Antibody Replacements at the Interface with Ribosome-Binding Factor A

The target is ribosome-binding factor A from a Deltaproteobacteria bacterium: MPDERQEARRIIAEVARAVDRRLAVEVRELPGGERLQLVLTHGIHHTQTEVPVASVLSAAESPMARNELRLRVKRATDTMLFKPMPDHRLADVKPVPPPGGQSSFRSPRGRGGR

The starting antibody Fv, numbered sequentially along each chain: VH: QVQLQESGPGLVKPSETLSLTCTVSGFSVGDDFWHWVRQAPGKGLEWLGVIDIDGNPSYNTPFTSRLTISVDTSKNQFSLKLSSVTAADTAVYYCARPDSSFALHWGQGTLVTVSS VL: EIVLTQSPDFQSVTPKEKVTITCRASQSIKKFLHWYQQKPDQSPKLLIKHATTLESGIPSRFSGSGSGTDFTLTINSLEAEDAATYYCQQSYDNPLTFGQGTKLEIK

Predicted starting complex, target first:
Amino acid sequence: MPDERQEARRIIAEVARAVDRRLAVEVRELPGGERLQLVLTHGIHHTQTEVPVASVLSAAESPMARNELRLRVKRATDTMLFKPMPDHRLADVKPVPPPGGQSSFRSPRGRGGR
Amino acid sequence: QVQLQESGPGLVKPSETLSLTCTVSGFSVGDDFWHWVRQAPGKGLEWLGVIDIDGNPSYNTPFTSRLTISVDTSKNQFSLKLSSVTAADTAVYYCARPDSSFALHWGQGTLVTVSS
Amino acid sequence: EIVLTQSPDFQSVTPKEKVTITCRASQSIKKFLHWYQQKPDQSPKLLIKHATTLESGIPSRFSGSGSGTDFTLTINSLEAEDAATYYCQQSYDNPLTFGQGTKLEIK
């Protein structure tokens, strides 16, 4: 259903704006339809992270789920900008080259509940 | 598969500090939220607090003045300290990890008895 | 703080019968409600997550339903091994809270 994916994109945009107003996000669906790849851009810096669709949709309904999504996007953003971080922050986030072309979206995951 | 194992002294004297460690296997302690929950003998489950991926704890209101939760990434552990204990703090203490639905997956638990 | 009230506190049931345990929240928690089974001297074991989703490895005789404030755990054909205490728990907001438990005995 495209409404679910559209809602997930909207929620991610809201969360990323709350993390950093200059953060752009491109959302890509991963095979199987259960997870999203978030491609984050801040100036010349780029990175990606993955989030479950269900966790993103939960962020619209639960304060706990929303805070978890916010912290995941913040960690990826901090890593991309080379901010000081604990050694555990490097495990899930890698810088990636830009996708080629312009950034089209702004915004915000991780596996909070595993 | 992620596994959680609580460890620490089974007996603590009144007024002293209860100190427990949860050792995490199969996952980096820095990459998730980690909970402490306790259960007094014959009683229900009581949430103590959580530590987030940035290392910031949140505590249940009755424990805010006595409870410290912390993370040690070098040992892949997170810990609980509860100061000024009394007999009311006698309980089985569990560490727990939320899944992507925010349901908890529990360690084995460790009994801590507060007694003179 | 979100209060969860379970019903009944205790139930004694014959094998093969259907058992229903309810959990009522003091405010809407949407579907952020989970069910655990705890046997004597064991840690809680996840049965149902997000109100309705059966955890992997849990027998299909267990099911969950509800959303908002009223939730139900159902065991469709009770087995002797199901003698345990059952807890609901919400993860909608901090502090996480649990129901008081329902002790289930098998006759």

All structures and outcomes here are computed predictions rather than measurements.

1. Q: What happens to predicted binding with heavy-chain Phe102Trp? A: It gets much weaker. In CDR-H3, Phe102 rests against target Ala65 and Glu68. Tryptophan trades Ala65 for Met64 and hydrogen-bonds to Glu68, while the antibody shifts position. In these surroundings, accommodating the larger ring may cost more than the bond returns. The starting design stays.

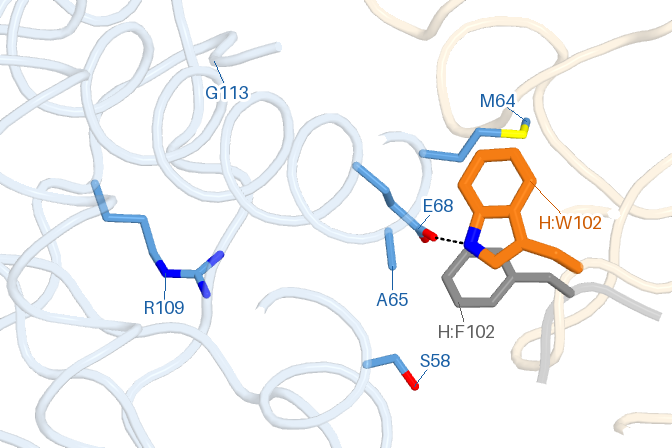
Heavy-chain Phe102Trp, with the old side chain gray, the new one orange, and target residues including Met64, Ala65 and Glu68 blue. Throughout, dashed lines are the polar contacts of just the one model drawn; the discussion ignores those that don't recur across predictions.

2. Q: With heavy-chain Asp31Tyr and light-chain Asn94Trp, is the antibody predicted to become less sticky? A: Yes, far less sticky. Asp31 in CDR-H1 forms a salt bridge with target Arg75, and Asn94 in CDR-L3 touches target Met64. The mutant cannot be placed reliably on the target, so lost charge pairing and added bulk are only possible causes. Both replacements are dropped.

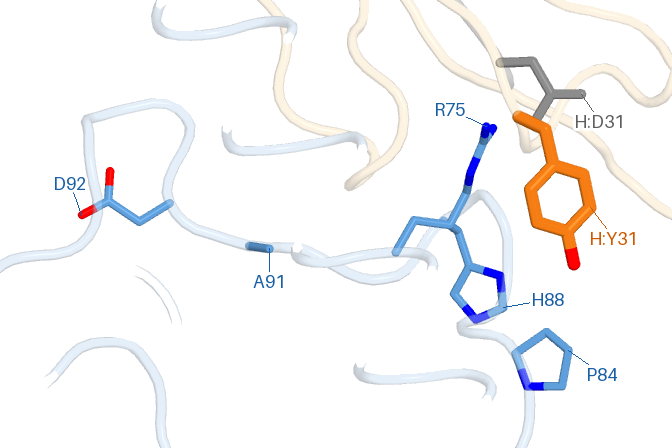
Heavy-chain Asp31Tyr with target Arg75, Pro84 and His88.

3. Q: Is heavy-chain Gly30Ser predicted to be affinity-enhancing, affinity-reducing or neutral? A: Neutral, and it is not kept. This CDR-H1 position hydrogen-bonds to target Arg75 through its backbone, which serine does too. The antibody moves and light-chain Tyr92 loses its hydrogen bond to the target Glu61 backbone, with no evident net cost.

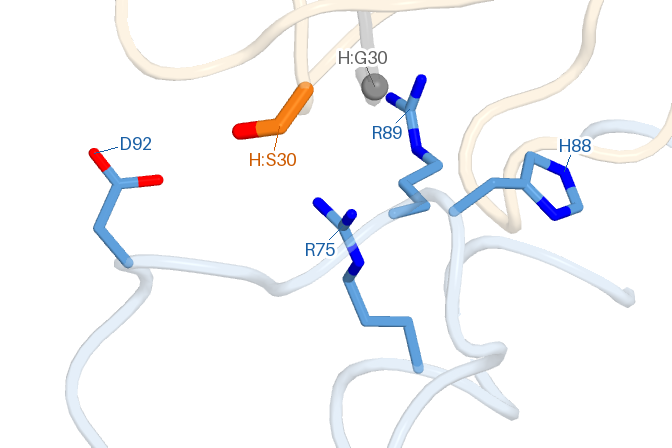
Heavy-chain Gly30Ser with target Arg75, His88 and Arg89.

4. Q: Does heavy-chain Asp54Glu undermine the predicted binding of the best design so far? A: No, it builds on it. Both acids form a salt bridge from CDR-H2 to target Lys74, but the longer glutamate also meets target Leu71 as the antibody resettles. That added packing may outweigh the nearby negative charge of target Asp78. Glu54 is carried forward.

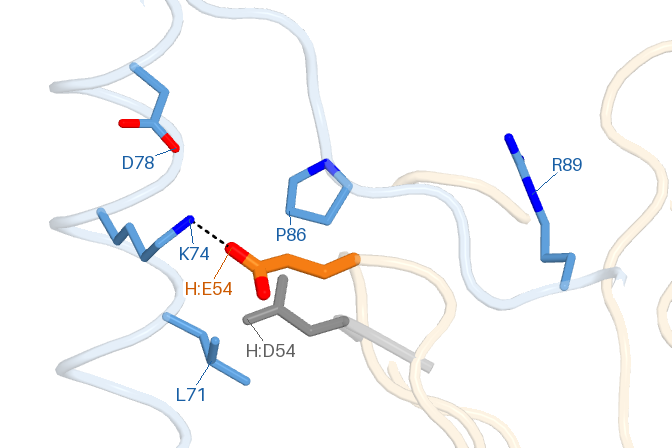
Heavy-chain Asp54Glu with target Leu71, Lys74 and Asp78.

5. Q: Is the mutant with heavy-chain Gly55Met and Pro98His a better predicted binder than the best design so far? A: Yes, it is better. Both old residues only graze the target. With the antibody repositioned, Met55 in CDR-H2 lies against target His88 and bonds to it through the backbone, while His98 in CDR-H3 hydrogen-bonds to target Glu68. Either could explain the gain, and both are carried forward.

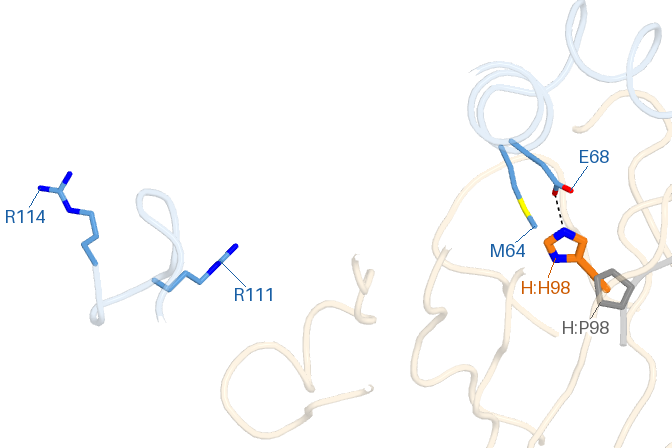
Heavy-chain Pro98His with target Met64, Glu68, Arg111 and Arg114.

6. Q: What happens to predicted binding with heavy-chain Phe33Leu and light-chain Tyr92Phe? A: It gets much weaker. Leu33 in CDR-H1 still touches target Glu68 but no longer reaches Leu71. Phe92 in CDR-L3 lacks the hydroxyl that bonds to the target Glu61 backbone. Heavy-chain Glu54 also leaves target Leu71, and heavy-chain His98 loses its bond to Glu68. The cost cannot be assigned to either replacement, and neither is kept.

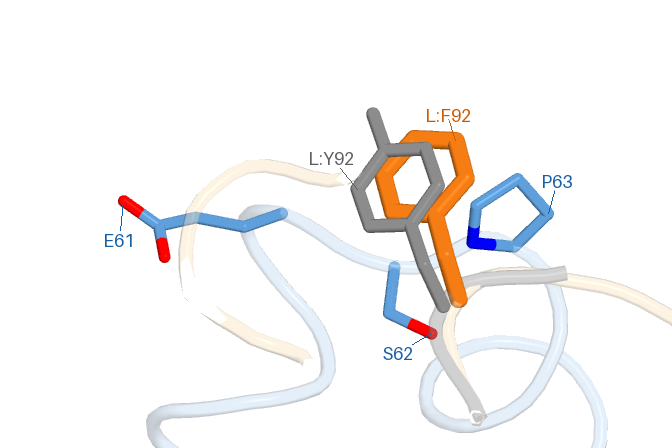
Light-chain Tyr92Phe with target Glu61, Ser62 and Pro63.

7. Q: With heavy-chain Met55Thr and light-chain Ser91Met, is the antibody expected to become less sticky? A: Yes, less sticky. The shorter Thr55 gives up target His88, and heavy-chain Glu54 slips off target Leu71. In CDR-L3, Met91 settles against target Met64, which serine only brushes, and light-chain Asn94 joins it. The added packing apparently does not compensate, though either replacement could be responsible. Both are dropped.

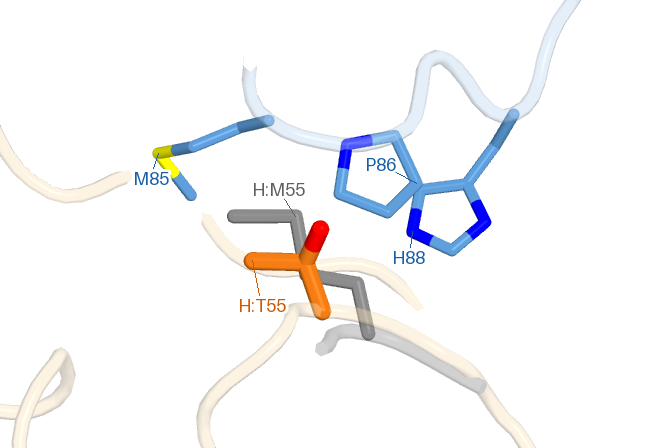
Heavy-chain Met55Thr with target Met85, Pro86 and His88.

8. Q: Is the pairing of heavy-chain Phe33Val and Ser100Asn modelled as affinity-enhancing, affinity-reducing or neutral? A: Affinity-reducing. The Phe33 ring spans target Glu68 and Leu71, whereas the small valine hardly reaches Glu68. In CDR-H3, Asn100 loosens serine's contact with target Pro52. The antibody shifts, and heavy-chain Asp31 loses its backbone bond to target Arg72. Poorer packing at either site is a plausible cause, and the pair is discarded.

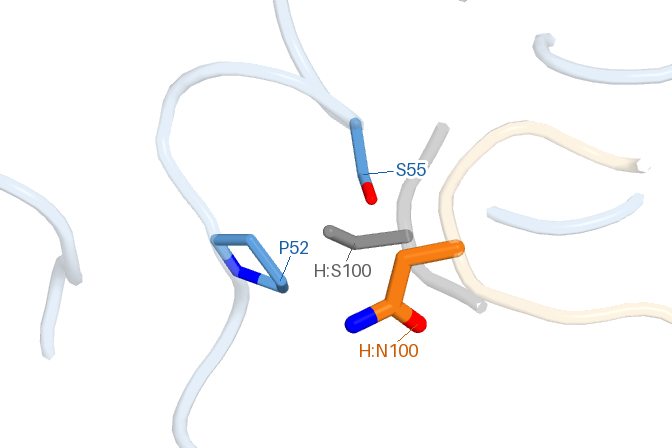
Heavy-chain Ser100Asn with target Pro52 and Ser55.

9. Q: Do heavy-chain Glu54Trp and light-chain Phe32Arg undermine the predicted binding of the best design so far? A: Yes, severely. In a shifted complex, Trp54 spreads over target Leu71, Lys74, Arg75, Asp78, Met85 and Pro86 but forfeits the Lys74 salt bridge. In CDR-L1, Arg32 replaces a ring lying across target Ser58, Glu61 and Ser62, adding a hydrogen bond to Ser58 and a salt bridge to Glu61. The richer contacts do not explain the result, although the lost acid or ring may matter more. Neither replacement is kept.

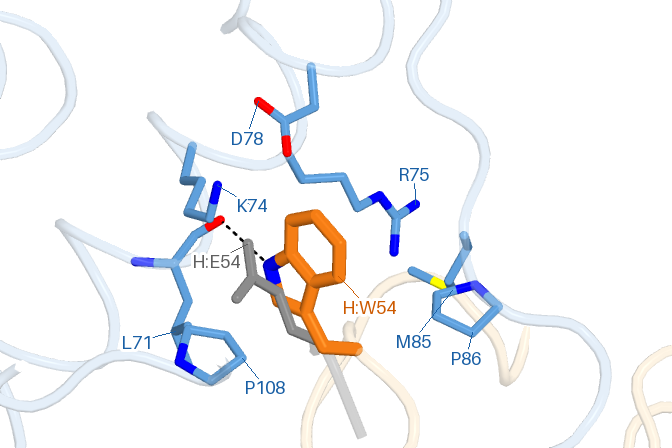
Heavy-chain Glu54Trp with target Leu71, Lys74, Arg75, Asp78, Met85 and Pro86.

10. Q: Is the mutant with heavy-chain Met55Gln and light-chain Tyr92His a better predicted binder than the best design so far? A: No, they are on par. His92 reproduces tyrosine's contacts along target Glu61 to Met64. Gln55 loses hold of target His88, which suggests that this contact is dispensable. The mutant is set aside.

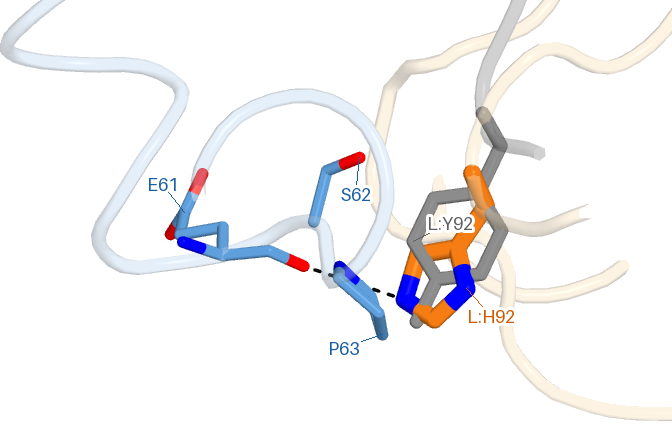
Light-chain Tyr92His with target Glu61, Ser62 and Pro63.

11. Q: What happens to predicted binding with heavy-chain Gly30Ala? A: Nothing much; it is roughly unchanged. The backbone bond to target Arg75 persists, and the added methyl group finds no partner. Gly30 stays.

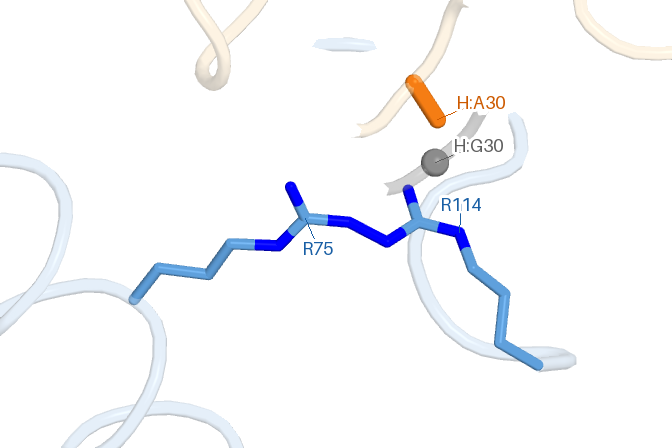
Heavy-chain Gly30Ala with target Arg75 and Arg114.

12. Q: With light-chain Tyr92His alone, is the antibody predicted to become less sticky? A: No, about equally sticky. Despite some movement of the antibody, histidine offers a similar flat, polar ring, which lies against target Ser62 and Pro63 and bonds to the Glu61 backbone. The backbone bonds to target Ser62 and Met64 also survive. This suggests that heavy-chain Met55Gln is itself near neutral in mutant 10. Tyr92 stays.

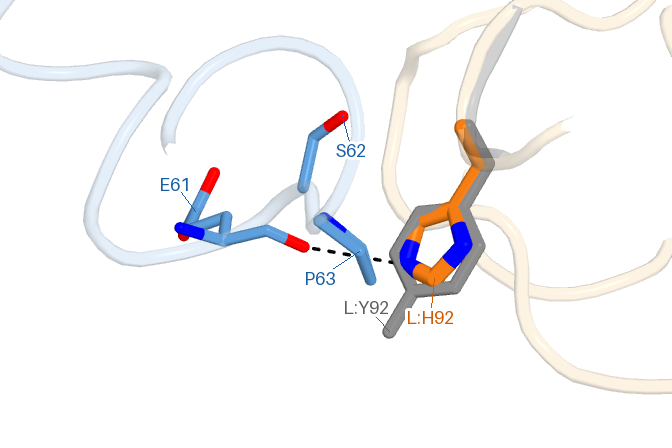
Light-chain Tyr92His with target Glu61, Ser62 and Pro63, the earlier antibody overlaid on the new placement.

13. Q: Is heavy-chain Ile53Val with light-chain Phe32Pro predicted to be affinity-enhancing, affinity-reducing or neutral? A: Strongly affinity-reducing. Ile53 in CDR-H2 nestles against target Leu71, Arg72 and Arg75, which valine, one carbon smaller, only skims. Pro32 likewise surrenders most of phenylalanine's contact with target Ser58, Glu61 and Ser62. Light-chain Lys30 and Tyr92 gain packing against Glu61, but this seems too little to offset loosening on both chains. The pair is dropped.

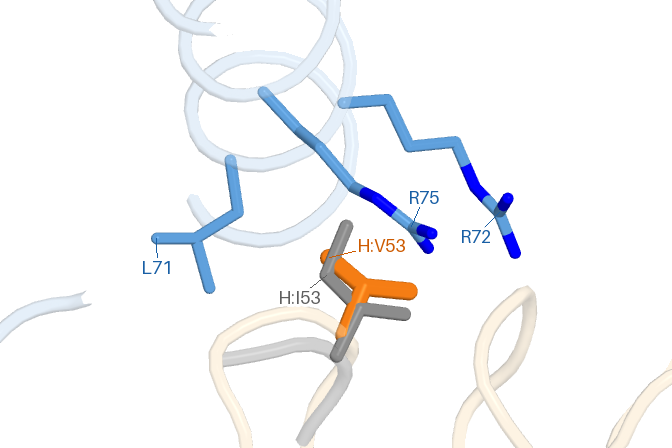
Heavy-chain Ile53Val with target Leu71, Arg72 and Arg75.

14. Q: Do heavy-chain Asp31Ser and His98Ala undermine the modelled binding of the best design so far? A: Yes, they undermine it. Ser31 keeps the backbone bond to target Arg72 but has no charge to pair with Arg75. Ala98 cannot supply histidine's hydrogen bond to target Glu68, and the antibody shifts. Either polar loss could account for the decline, and neither replacement is kept.

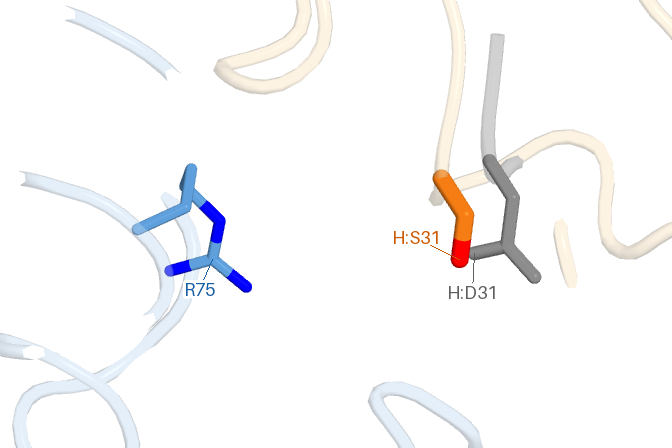
Heavy-chain Asp31Ser with target Arg75.

15. Q: Is the light-chain Asp93Ile mutant a better predicted binder than the best design so far? A: No, they are on par. Either side chain leans from CDR-L3 onto target Pro63, so the charge seems unimportant. Light-chain Asn94 gains contact with target Met64 without clear benefit. Asp93 stays.

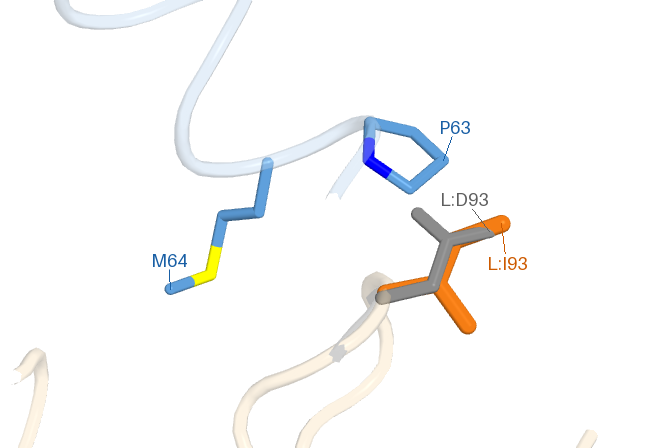
Light-chain Asp93Ile with target Pro63 and Met64.

16. Q: What happens to predicted binding with heavy-chain Gly30Trp? A: It is roughly unchanged. The antibody shifts, the backbone bond to target Arg75 remains, and the large ring meets target Arg75 and Met85. Since serine, alanine and tryptophan all match glycine, this position probably contributes mainly through its backbone. Gly30 stays.

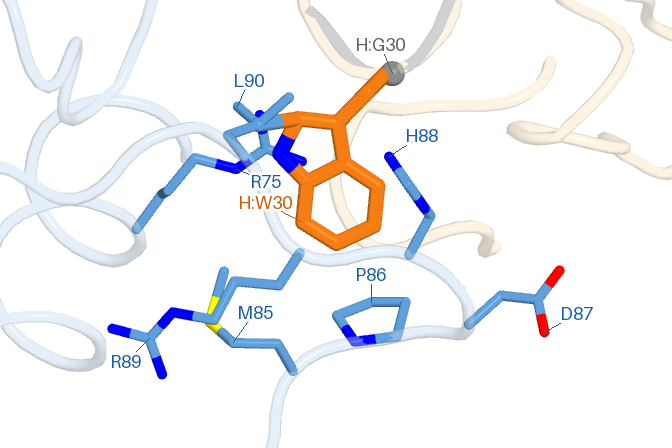
Heavy-chain Gly30Trp with target Arg75 and Met85 to Leu90, the earlier antibody overlaid on the new placement.

17. Q: With heavy-chain Ser101Phe and Phe102Trp, is the antibody expected to become less sticky? A: No, it becomes stickier. Ser101 has no stable partner, whereas Phe101 covers target Ala54. Trp102 trades phenylalanine's packing against target Ser58, Ala65 and Glu68 for contact with Met64 and a hydrogen bond to Glu68. Nearby, heavy-chain His98 presses against Glu68, and heavy-chain Ser100 leaves target Pro52 to touch Ala54 and bond to Ser55. These gains apparently outweigh heavy-chain Phe33 leaving target Leu71 and light-chain Tyr92 losing its backbone bond to Met64. Given mutant 1, Trp102 seems to depend on context, whether Phe101 or the replacements adopted earlier. Both are carried forward.

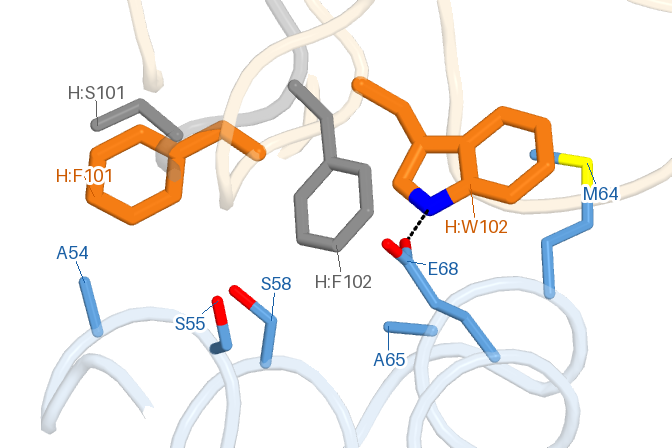
Heavy-chain Ser101Phe and Phe102Trp with target Ala54, Ser55, Ser58, Met64, Ala65 and Glu68.

18. Q: Does heavy-chain His98Phe undermine the predicted binding of the best design so far? A: Yes, severely. Phenylalanine touches target Met64 instead of Glu68 and has no ring nitrogen to bond to that acid. The antibody shifts, recovering some earlier contacts but pulling heavy-chain Ser100 away from target Ala54 and Ser55. Histidine's hydrogen bond probably helps seat CDR-H3. His98 stays.

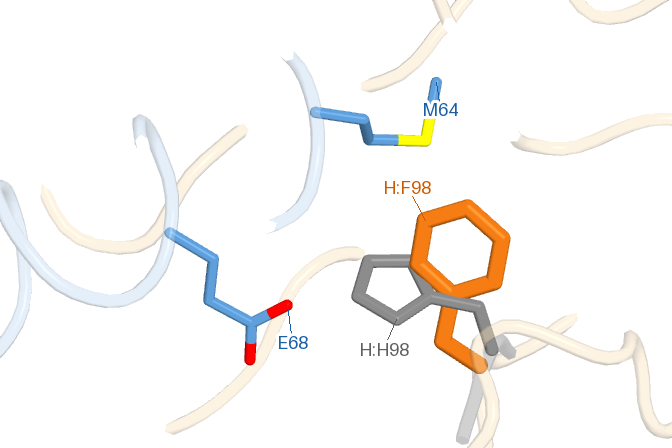
Heavy-chain His98Phe with target Met64 and Glu68.

The best design overall is mutant 17, which carries heavy-chain Asp54Glu, Gly55Met, Pro98His, Ser101Phe and Phe102Trp with an unchanged light chain. It has a confidently modelled interface and is predicted to bind far better than the start.

Its sequence: VH: QVQLQESGPGLVKPSETLSLTCTVSGFSVGDDFWHWVRQAPGKGLEWLGVIDIEMNPSYNTPFTSRLTISVDTSKNQFSLKLSSVTAADTAVYYCARHDSFWALHWGQGTLVTVSS VL: EIVLTQSPDFQSVTPKEKVTITCRASQSIKKFLHWYQQKPDQSPKLLIKHATTLESGIPSRFSGSGSGTDFTLTINSLEAEDAATYYCQQSYDNPLTFGQGTKLEIK

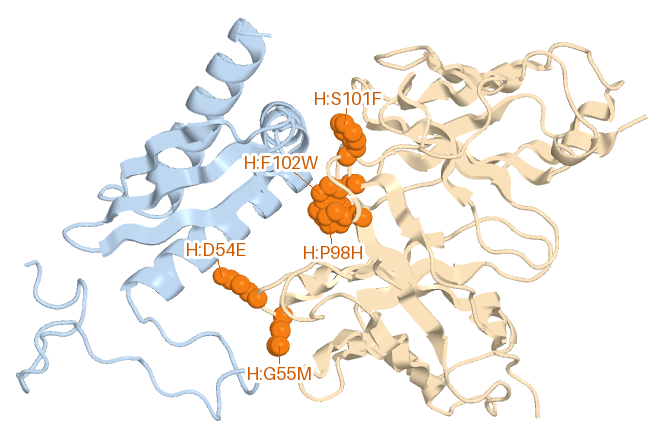
The whole final complex, with the target pale blue, the antibody pale orange and the side chains that differ from the start as orange spheres.

Against this target, the predictions favor acids facing the basic helical patch, with heavy-chain Asp31 at target Arg75 and heavy-chain Glu54 at target Lys74, where it is long enough to reach Leu71 too. They favor hydrogen-bond donors facing target Glu68, most clearly heavy-chain His98. They also favor the aromatic pair of heavy-chain Phe101 and Trp102 over target Ala54 and Met64, and a polar ring, tyrosine or histidine, at light-chain position 92 beside target Ser62 and Pro63.

The predictions disfavor a nonpolar residue at heavy-chain position 98, and heavy-chain Trp102 added alone to the starting design. They also argue against shrinking heavy-chain Phe33 or Ile53, removing the ring of light-chain Phe32, or losing the acids at heavy-chain positions 31 and 54, though that evidence comes only from paired replacements. Heavy-chain position 30 and light-chain position 93 tolerate the replacements tried without gaining from them, and extra contact alone does not reliably improve predicted binding.